Reading a predicted interface: changes to a small binder for a PDDEXK-like nuclease domain

The target is a putative exodeoxyribonuclease 8 PDDEXK-like domain-containing protein from Oceanospirillales, possibly just one domain of it. The binder is a 63-residue minibinder.

Target sequence: MKSGIYDQLPEQEYHAGEGLSASTLVEMGRSPAHCKARLDGLREKRTRALEIGQALHCAVLEPERFETDYILAPNPMDEQYADVVPVADTHLKAHCKKLGISGYSKLKKDDLKAAILEADPQTRFWDQVAEKAVAGRTILSENDMDLCHGVMGSVSRHQKASSAFSSGVAERSIYWEDPDTGILCRGRMDYYREDLGIVFDLKSCVDARYHRFQSDIMKYHYHMKASWYLKGCRAVGLPANGFAWLAIEKEEPYAIGLYMASDDMLELGRVDMDCLLKEFAECQASGIWPAYPQEFSTIELPDWAKKDLHDSFA
Starting binder sequence: DDDDMTPEELKKEFKKDAAKTLTKIMLRQFKKENGLDEDDDDDEDLKAYKKTAKKFLKNYFNI

Backbone model:
């Protein structure tokens, strides 16, 4: 990928592509060996939970695309499917018996369906009905669909959040070469407001209160990712004035916290990421990616426990 | 004889059949989105996704 701005890069192509990401570089802070393992193609597992997280992002950032790309799982007990025939061989054979078809006991599935259609051309089979209903969309449960709609409603009713995503670009990818190291870097922003020069990042969470989200930022290094994206924006000629999180709770009332990264938070993130990038470049050049020290370390009580022990003897 | 099943047993069997079909649809979509061949059944991420998809549908249909 060349340095630049990519607005219609599919998510799968972005993740499969070249370029150092924030999440990969942050692993240098744990150890170079952990970063190398992630770089060598250790990918995030694709789980149902990840799929639901993606649905939430789509629902908030691109509500029209959400309505096109996602569907409630078709329920076979719905009245519209009352006359639909199940497609396990036992069910097809039972239906043949019901219709008075002879000679079905040794037929394969396709031949069973053909015999049923010959006797009753109006027959609908569940596999075909389900395919048509789904139409290539991502299937959500009723609970997941309700969650997405609850979150959409909360954002829509929120005076500030409802306007945050009305005049920017969702899921913009950027690539840039670091001028000091020559390393190709990348980032994919949840939402970017060029008119403000602000990157927005959506975070679903259990608790969006100020101090709980503040703790999450430090625990998960969100400030380092924020600084990385702003660096990328500057490198590709985009305004880079700030970074904001929209923290949204996943249960009623789907409460929203809106948090702008402070200058100090962004400075810390920038300093840390610049340091990690320099270390990354050194490891890449040497081919040596150390893990933890290869000798015994005496493991000590933490300082608060040392104080308690000292106070006991006083 | 198939007519010996109670209405509740017949509904449960249909739900199981429907869940199996929807699981196949979900797996095919997963393969397409992740660049897997339709014949590739040995991918570790696919196996894990299959397990969670079956669990999701089993819970959703209450079977």
């Amino acid at each position: 990928m060349k340095s630049g701005i990519y607005d219609q890069l599919p998510e799968q192509e972005y993740h499969a592509g070249e370029g150092l990401s924030a999440s990969t570089l942050v692993e240098m802070g744990r150890s170079p060996a952990h970063c190398k393992a992630r770089l060598d193609g250790l990918r995030e597992k694709r789980t149902r939970a990840l799929e639901i997280g993606q649905a939430l992002h789509c629902a908030v950032l691109e509500p029209e695309r959400f309505e096109t790309d996602y569907i409630l799982a078709p329920n076979p007990m719905d009245e519209q499917y009352a006359d639909v025939v199940p497609v396990a061989d036992t069910h097809l054979k039972a239906h043949c018996k019901k219709l008075g078809i002879s000679g079905y006991s040794k037929l394969k599935k396709d031949d069973l369906k053909a015999a049923i259609l010959e006797a009753d051309p109006q027959t609908r089979f569940w596999d075909q009905v389900a395919e048509k209903a789904v139409a290539g969309r991502t299937i959500l449960s009723e609970n997941d669909m309700d969650l997405c709609h609850g979150v959409m409603g909360s954002v829509s009713r929120h005076q500030k959040a409802s306007s945050a995503f009305s005049s920017g670009v969702a899921e913009r990818s950027i690539y840039w070469e670091d001028p000091d190291t020559g390393i190709l870097c990348r980032g994919r922003m949840d939402y970017y407001r060029e008119d403000l020069g602000i990157v927005f990042d959506l975070k679903s969470c259990v608790d969006a209160r100020y101090h709980r989200f503040q703790s999450d930022i430090m625990k998960y290094h969100y400030h380092m990712k924020a600084s990385w994206y702003l660096k990328g924006c500057r490198a590709v000629g985009l305004p880079a004035n700030g970074f904001a999180w929209l923290a949204i709770e996943k249960e009623e009332p789907y409460a929203i916290g809106l948090y702008m990264a402070s200058d100090d938070m962004l400075e810390l993130g920038r300093v840390d990421m610049d340091c990690l990038l320099k270390e990354f470049a050194e490891c890449q050049a040497s081919g040596i990616w150390p893990a933890y020290p290869q000798e015994f370390s005496t493991i000590e009580l933490p300082d608060w426990a040392k104080k308690d022990l000292h106070d006991s003897f006083a | 004889d198939d007519d010996d099943m109670t209405p509740e047993e017949l509904k449960k069997e249909f739900k199981k059949d429907a869940a199996k079909t929807l699981t196949k649809i979900m797996l095919r979509q997963f393969k397409k989105e992740n660049g897997l061949d339709e014949d590739d059944d040995d991918d570790e991420d696919l196996k894990a996704y299959k397990k969670t998809a079956k669990k999701f549908l089993k819970n959703y249909f209450n079977i």

Every structure and every binding outcome here comes from a prediction model; nothing has been measured in an assay.

The binder is mostly two helices joined by an acidic loop, with a short loop at its front end. Helix 1 lies along a largely nonpolar patch of the target: P76 and M77 in one loop, P86 and V87 in another, and W126 on a helix. Farther along, it reaches the target's A130 and E131. Helix 2 covers the target's R48, E51, S141 and E142, with its end near P74, N75 and P76. Charge is scattered around the edges, including the target's K97, R46 and E131. Each candidate below changes one or two binder residues in the best design so far, and a change is carried forward only if the candidate is predicted to bind better.

1. Problem: Two changes go into helix 1 of the binder, K15Q and F30R. Do they help or hurt its predicted binding to the target? Solution: They hurt, and the starting design remains the best design so far. Q15 still packs on the target's M77, as K15 does. F30 packs on the target's R46; R30 stays against it and gains a salt bridge with the target's E51, but now sets one positive charge near another. That repulsion may contribute to the loss, though the two changes are not separated.

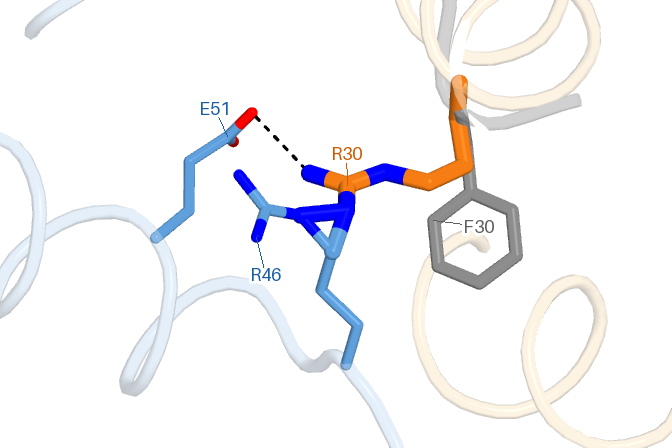
F30R in the binder, with the old side chain in gray, the new one in orange, and the target's R46 and E51 in blue. The close-ups each come from a single predicted structure, whose polar contacts are dashed; the text follows the consensus of the predictions, so the two can differ.

2. Problem: Would E13H and M26L, both in helix 1, make the binder better? Solution: Probably not; the candidate looks worse and is set aside. Residue 13 has only marginal contact with the target's H91 before and after. M26 packs on the target's R48, while L26 packs on I139 instead. Both are nonpolar side chains resting on the target, so these contacts don't really explain the drop, and neither change can be singled out.

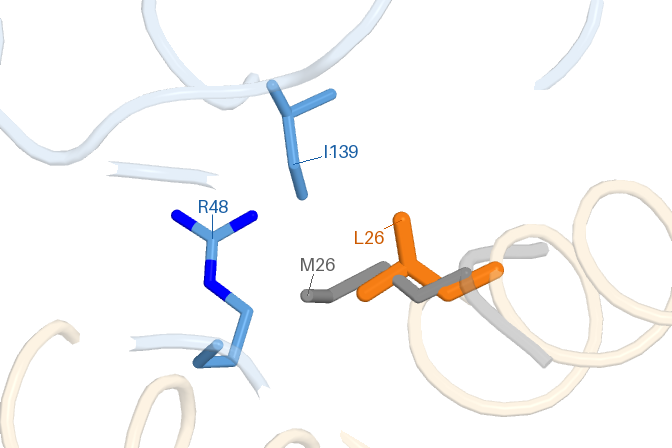
M26L in the binder, shown with the target's R48 and I139.

3. Problem: D2L changes a residue in the binder's front loop. Is predicted binding up, down or flat? Solution: Up, so L2 is carried forward. D2 has no lasting contact with the target, whereas L2 packs on the target's H91. Next door, the binder's D3 gains a salt bridge with the target's K97, while Y60 gives up its packing on S141. A likely reason for the gain is that a nonpolar side chain can use the surface of H91 in a way the charged aspartate does not.

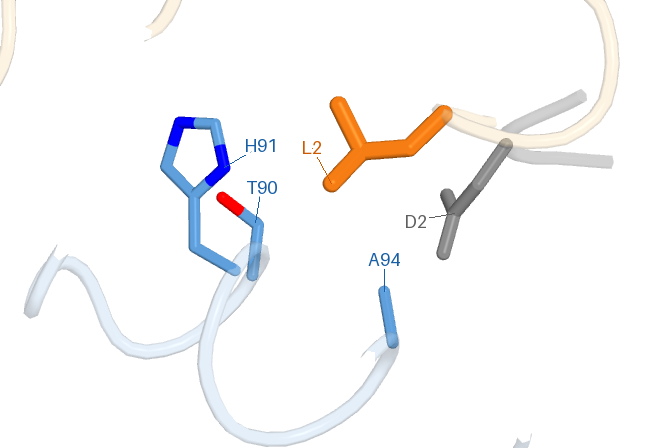
D2L in the binder, shown with the target's T90, H91 and A94.

4. Problem: I need a binder predicted to be at least as good as the best design so far. Does D17F, in the middle of helix 1, clear that bar? Solution: No, it falls far short, and D17 stays. The aspartate packs on the target's P86, V87 and H91, and its side chain hydrogen-bonds to the backbone of V87 and A88. F17 packs on P86 and A88 but cannot replace those hydrogen bonds. Losing them probably matters most, since new contacts elsewhere, including L2 on the target's T90, don't rescue the candidate.

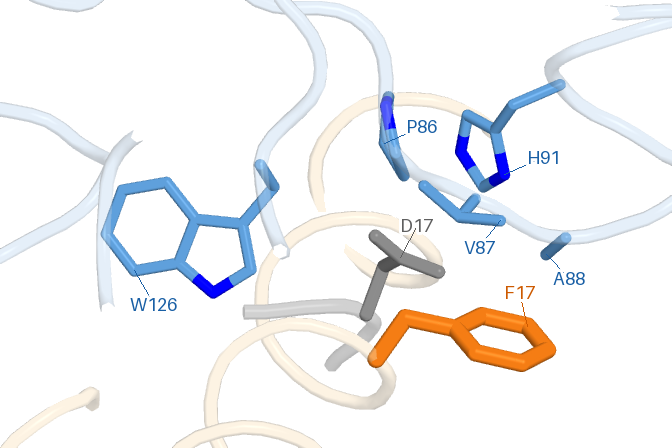
D17F in the binder, shown with the target's P86, V87, A88, H91 and W126.

5. Problem: Characterise the predicted binding outcome of F14W in helix 1 together with F56M in helix 2. Solution: Improved binding, and both changes are carried forward. W14 packs on the same target residues as F14: P76, M77, V84, P86 and W126. M56 keeps its packing on the target's S141 but loses I139 and L140. Nearby, the binder's D17 adds packing on A88. The contact list shows no obvious source for the gain, and the pair leaves open which change deserves the credit.

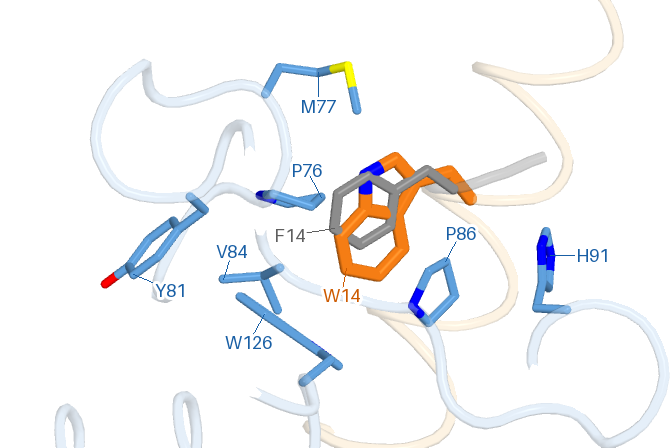
F14W in the binder, shown with the target's P76, M77, Y81, V84, P86, H91 and W126.

6. Problem: Does the A18L candidate, changed in helix 1, gain or lose predicted affinity for the target? Solution: It loses affinity, by a large margin, so A18 stays. L18 keeps the alanine's own contacts: packing on the target's P76 and W126, and a backbone hydrogen bond to W126. The losses are elsewhere in the binder: W14 leaves the target's V84, Y60 leaves L72, and F61 leaves N75. The larger side chain may be crowding a tight spot and disturbing its neighbours.

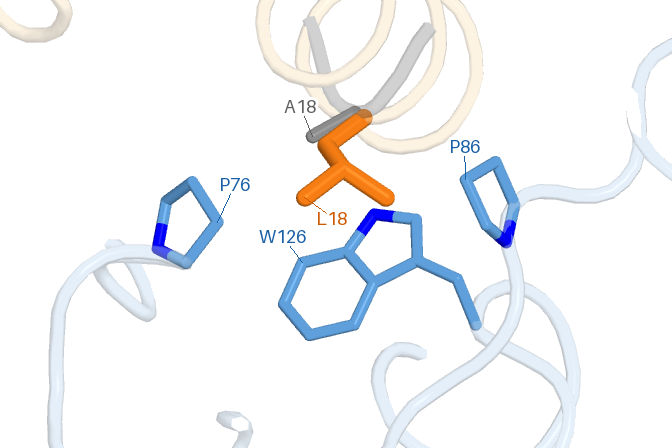
A18L in the binder, shown with the target's P76, P86 and W126.

7. Problem: Does L2F, in the front loop, help or hurt the binder's predicted binding? Solution: Neither; it comes out about level, and L2 is kept. The leucine packs on the target's H91, while F2 spreads over T90, H91 and A94. The binder's E13 also gains a backbone hydrogen bond to H91. Both side chains are nonpolar, which may be what counts here, with the extra reach of the ring adding little.

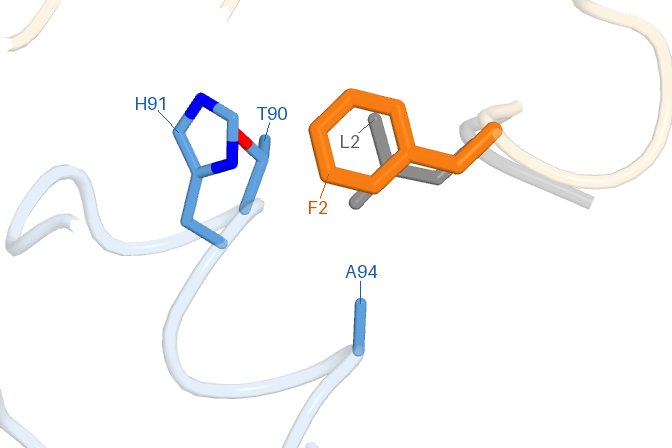
L2F in the binder, shown with the target's T90, H91 and A94.

8. Problem: Would D3E, also in the front loop, make the binder better? Solution: Probably not; predicted binding looks unchanged, and D3 stays. D3 forms a salt bridge with the target's K97. E3 keeps that bridge and adds some packing on the same lysine. The two acids carry the same charge, so a similar result is unsurprising.

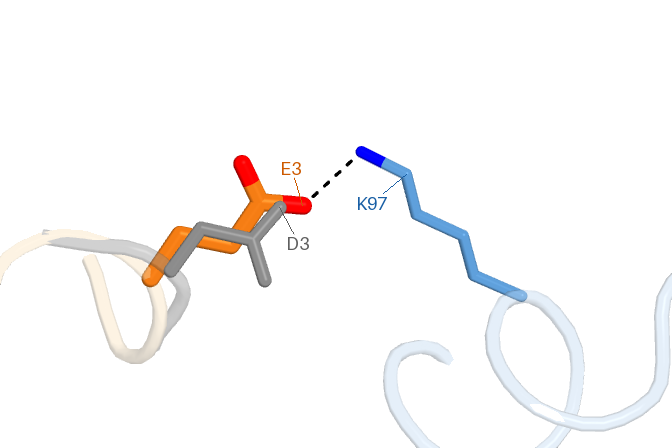
D3E in the binder, shown with the target's K97.

9. Problem: Now D3Q in the front loop is paired with E33L near the end of helix 1. Is predicted binding up, down or flat? Solution: Flat, and neither change is carried forward. Q3 swaps the salt bridge with the target's K97 for a hydrogen bond and packing on that lysine. E33 forms a salt bridge with the target's R46; L33 loses it, but its backbone hydrogen-bonds to Q12. Two salt bridges disappear with little net effect, perhaps because charge pairs at this edge contribute only modestly. Opposing effects could also be cancelling out.

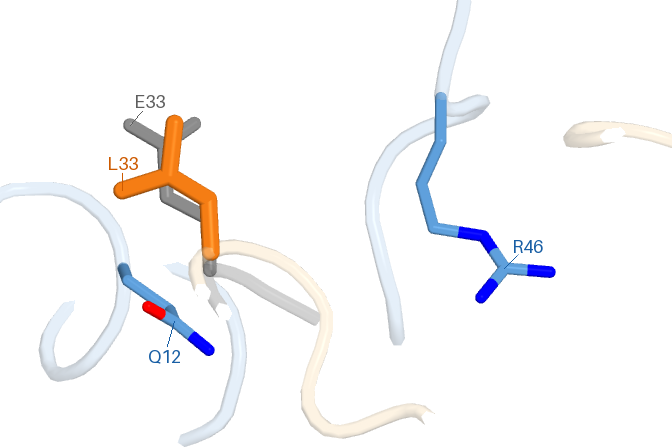
E33L in the binder, shown with the target's Q12 and R46.

10. Problem: The next candidate needs to at least match the best design so far in predicted binding. Does R28H, in helix 1, clear that bar? Solution: Yes, it matches it, but without a gain R28 is kept. The arginine forms a salt bridge with the target's E131, and H28 makes no lasting contact at all. Elsewhere, the binder's M26 picks up packing on the target's R48, and Y60 on S141. The simplest reading is that the E131 salt bridge adds little, or that these small gains offset its loss.

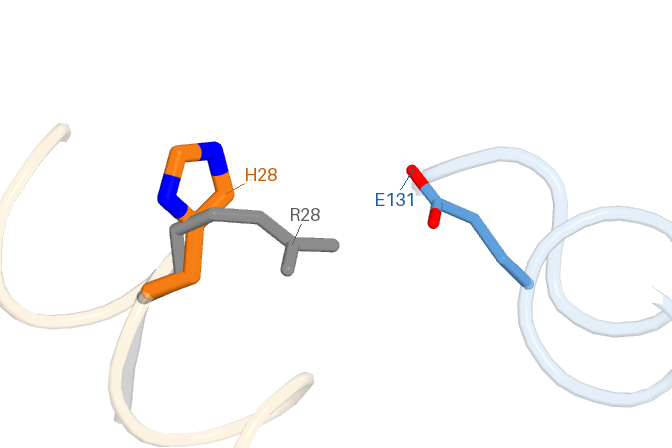
R28H in the binder, shown with the target's E131.

11. Problem: Characterise the predicted binding outcome of Y60Q, near the end of helix 2. Solution: Improved binding, so Q60 is carried forward. Y60 packs on the target's L72, A73 and E142, and its side chain hydrogen-bonds to the backbone of A73. Q60 leaves L72 and A73, packs on S141 and E142, and hydrogen-bonds to the backbone of E142 instead. A compact polar side chain probably suits this more polar edge better than a large ring.

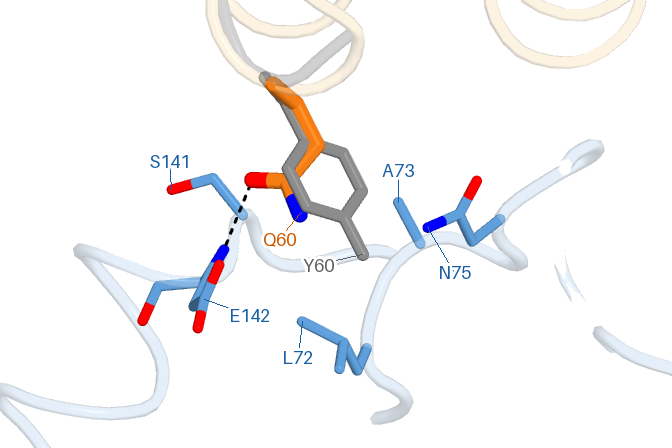
Y60Q in the binder, shown with the target's L72, A73, N75, S141 and E142.

12. Problem: L2F returns, this time in a binder that carries Q60. Does it gain or lose predicted affinity? Solution: Neither; affinity is about unchanged, and L2 stays. As before, the leucine packs on the target's H91 and the phenylalanine covers T90, H91 and A94. The repeat supports the earlier reading that either nonpolar side chain will do here.

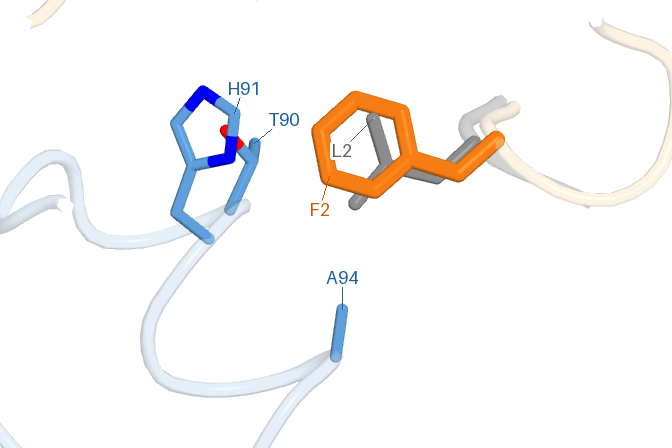
L2F in the binder carrying Q60, shown with the target's T90, H91 and A94.

13. Problem: Does F61N, close to the end of helix 2, help or hurt predicted binding? Solution: It hurts, and F61 is kept. The phenylalanine packs on the target's P74, N75 and P76, while N61 has only slight contact with P76. The binder's L22 also loses its packing on W126, although Y49 gains some on T47. A small polar side chain probably cannot replace the nonpolar surface that F61 lays against the two prolines.

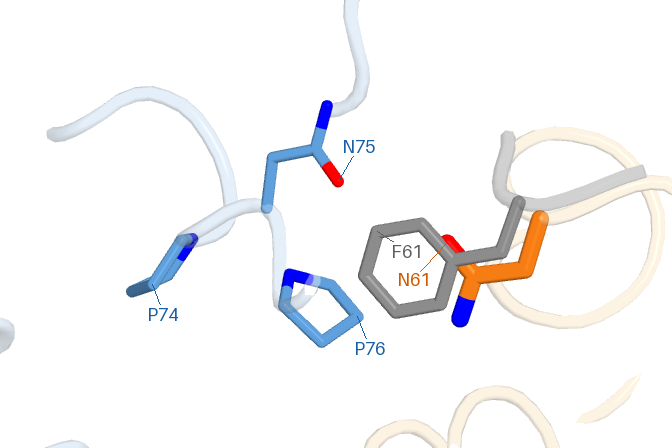
F61N in the binder, shown with the target's P74, N75 and P76.

14. Problem: Would W14I, in helix 1, make the binder better? Solution: Probably not; predicted binding looks unchanged, and W14 stays. The tryptophan packs on the target's P76, M77, V84, P86 and W126, and I14 keeps only M77 and P86. Nearby, L22 loses W126 while Y49 gains T47. Isoleucine is still nonpolar, which may be enough, so the aromatic ring does not appear essential.

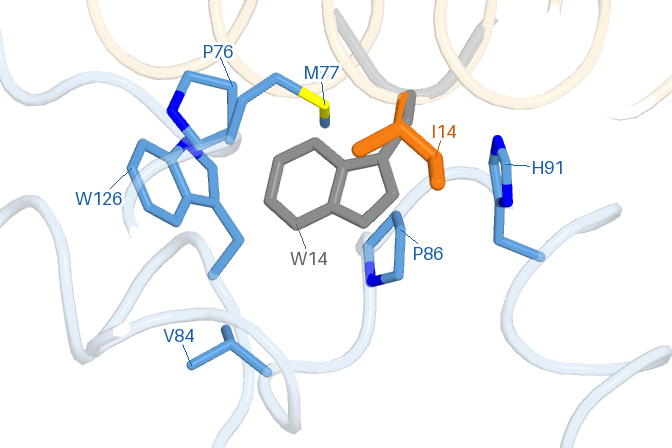
W14I in the binder, shown with the target's P76, M77, V84, P86, H91 and W126.

15. Problem: Y49E changes a residue in helix 2. Is predicted binding up, down or flat? Solution: Down, and Y49 is kept. The tyrosine packs on the target's R48 and E51 and hydrogen-bonds to E51. E49 drops all of that for a hydrogen bond to the backbone of R48. The binder's D43 gains a salt bridge with the target's K45, but it does not make up the difference. The likely cost is the loss of the ring's broad contact, along with an acid placed near the acidic E51.

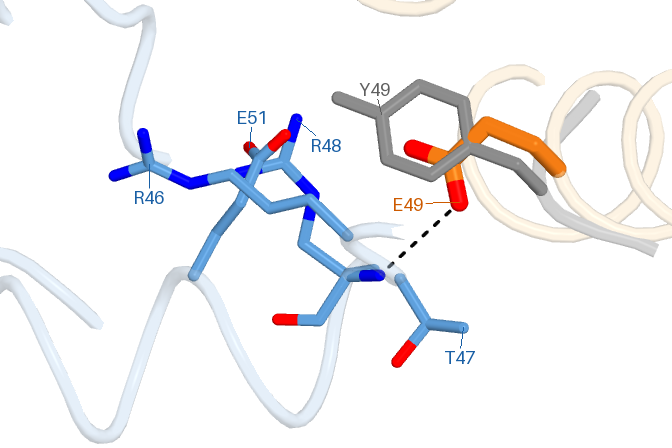
Y49E in the binder, shown with the target's R46, T47, R48 and E51.

16. Problem: Does I25Y, in helix 1, give a binder predicted to be at least as good as the best design so far? Solution: No, it falls short, and I25 stays. The isoleucine packs on the target's A130 and E131. Y25 abandons both for V134, G136 and I139, and hydrogen-bonds to the backbone of G136 and R137. Meanwhile the binder's Q29 loses its own hydrogen bond to the backbone of R137, and F61 loses N75. The bulkier side chain may simply be displacing contacts that already work.

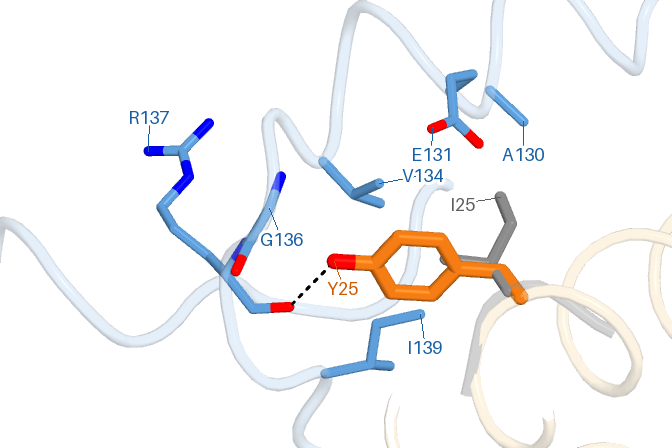
I25Y in the binder, shown with the target's A130, E131, V134, G136, R137 and I139.

17. Problem: Characterise the predicted binding outcome of Q60N, in helix 2. Solution: Unchanged binding, so Q60 stays. N60 still packs on the target's S141 and hydrogen-bonds to the backbone of E142, losing only the packing on E142. The two side chains carry the same polar group and differ by little in length, which fits the level result.

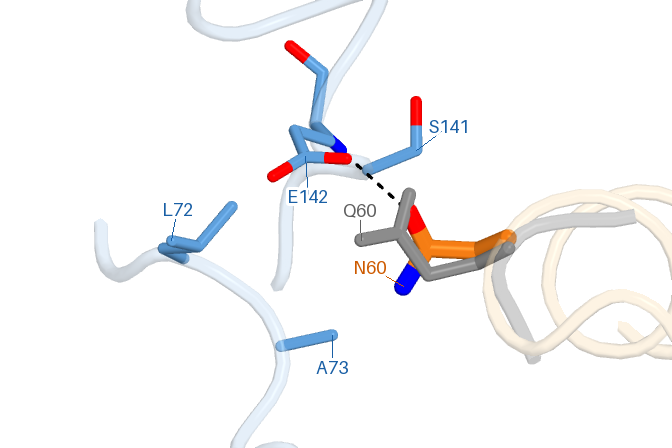
Q60N in the binder, shown with the target's L72, A73, S141 and E142.

The overall best design carries D2L, F14W, F56M and Y60Q, and its predicted binding is far better than that of the starting design.

Final binder sequence: DLDDMTPEELKKEWKKDAAKTLTKIMLRQFKKENGLDEDDDDDEDLKAYKKTAKKMLKNQFNI

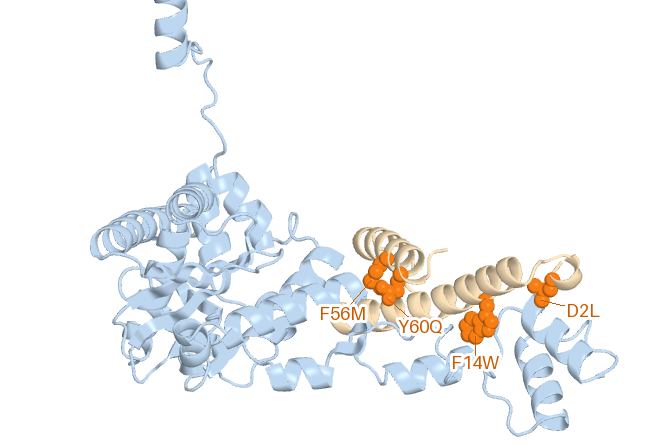
The whole final complex, with the target in pale blue, the binder in pale orange, and the side chains that differ from the start as orange spheres.

What does this target want from a binder? The predictions favor a nonpolar face on helix 1 against the target's P76, M77, P86 and W126. Position 14 needs a nonpolar side chain, and tryptophan and isoleucine come out level there. Position 18 favors a small alanine, and position 25 favors isoleucine over the bulkier tyrosine. Amid this nonpolar patch, D17 should stay, since its side chain reaches the backbone of V87 and A88.

On helix 2, the predictions favor tyrosine at 49, beside the target's R48 and E51, and phenylalanine at 61, against P74 and P76. At 60, a compact amide such as glutamine or asparagine suits the polar edge around S141 and E142. In the front loop, a nonpolar residue at 2 uses H91, and either acid at 3 can pair with K97.

Avoid extra bulk at 18, a nonpolar ring at 17, an acid at 49 and a small polar residue at 61. The salt bridge from R28 to E131 looks dispensable. Some questions stay open: F14W and F56M are only seen improving the binder together, and the losses with F30R and M26L each come with a second change.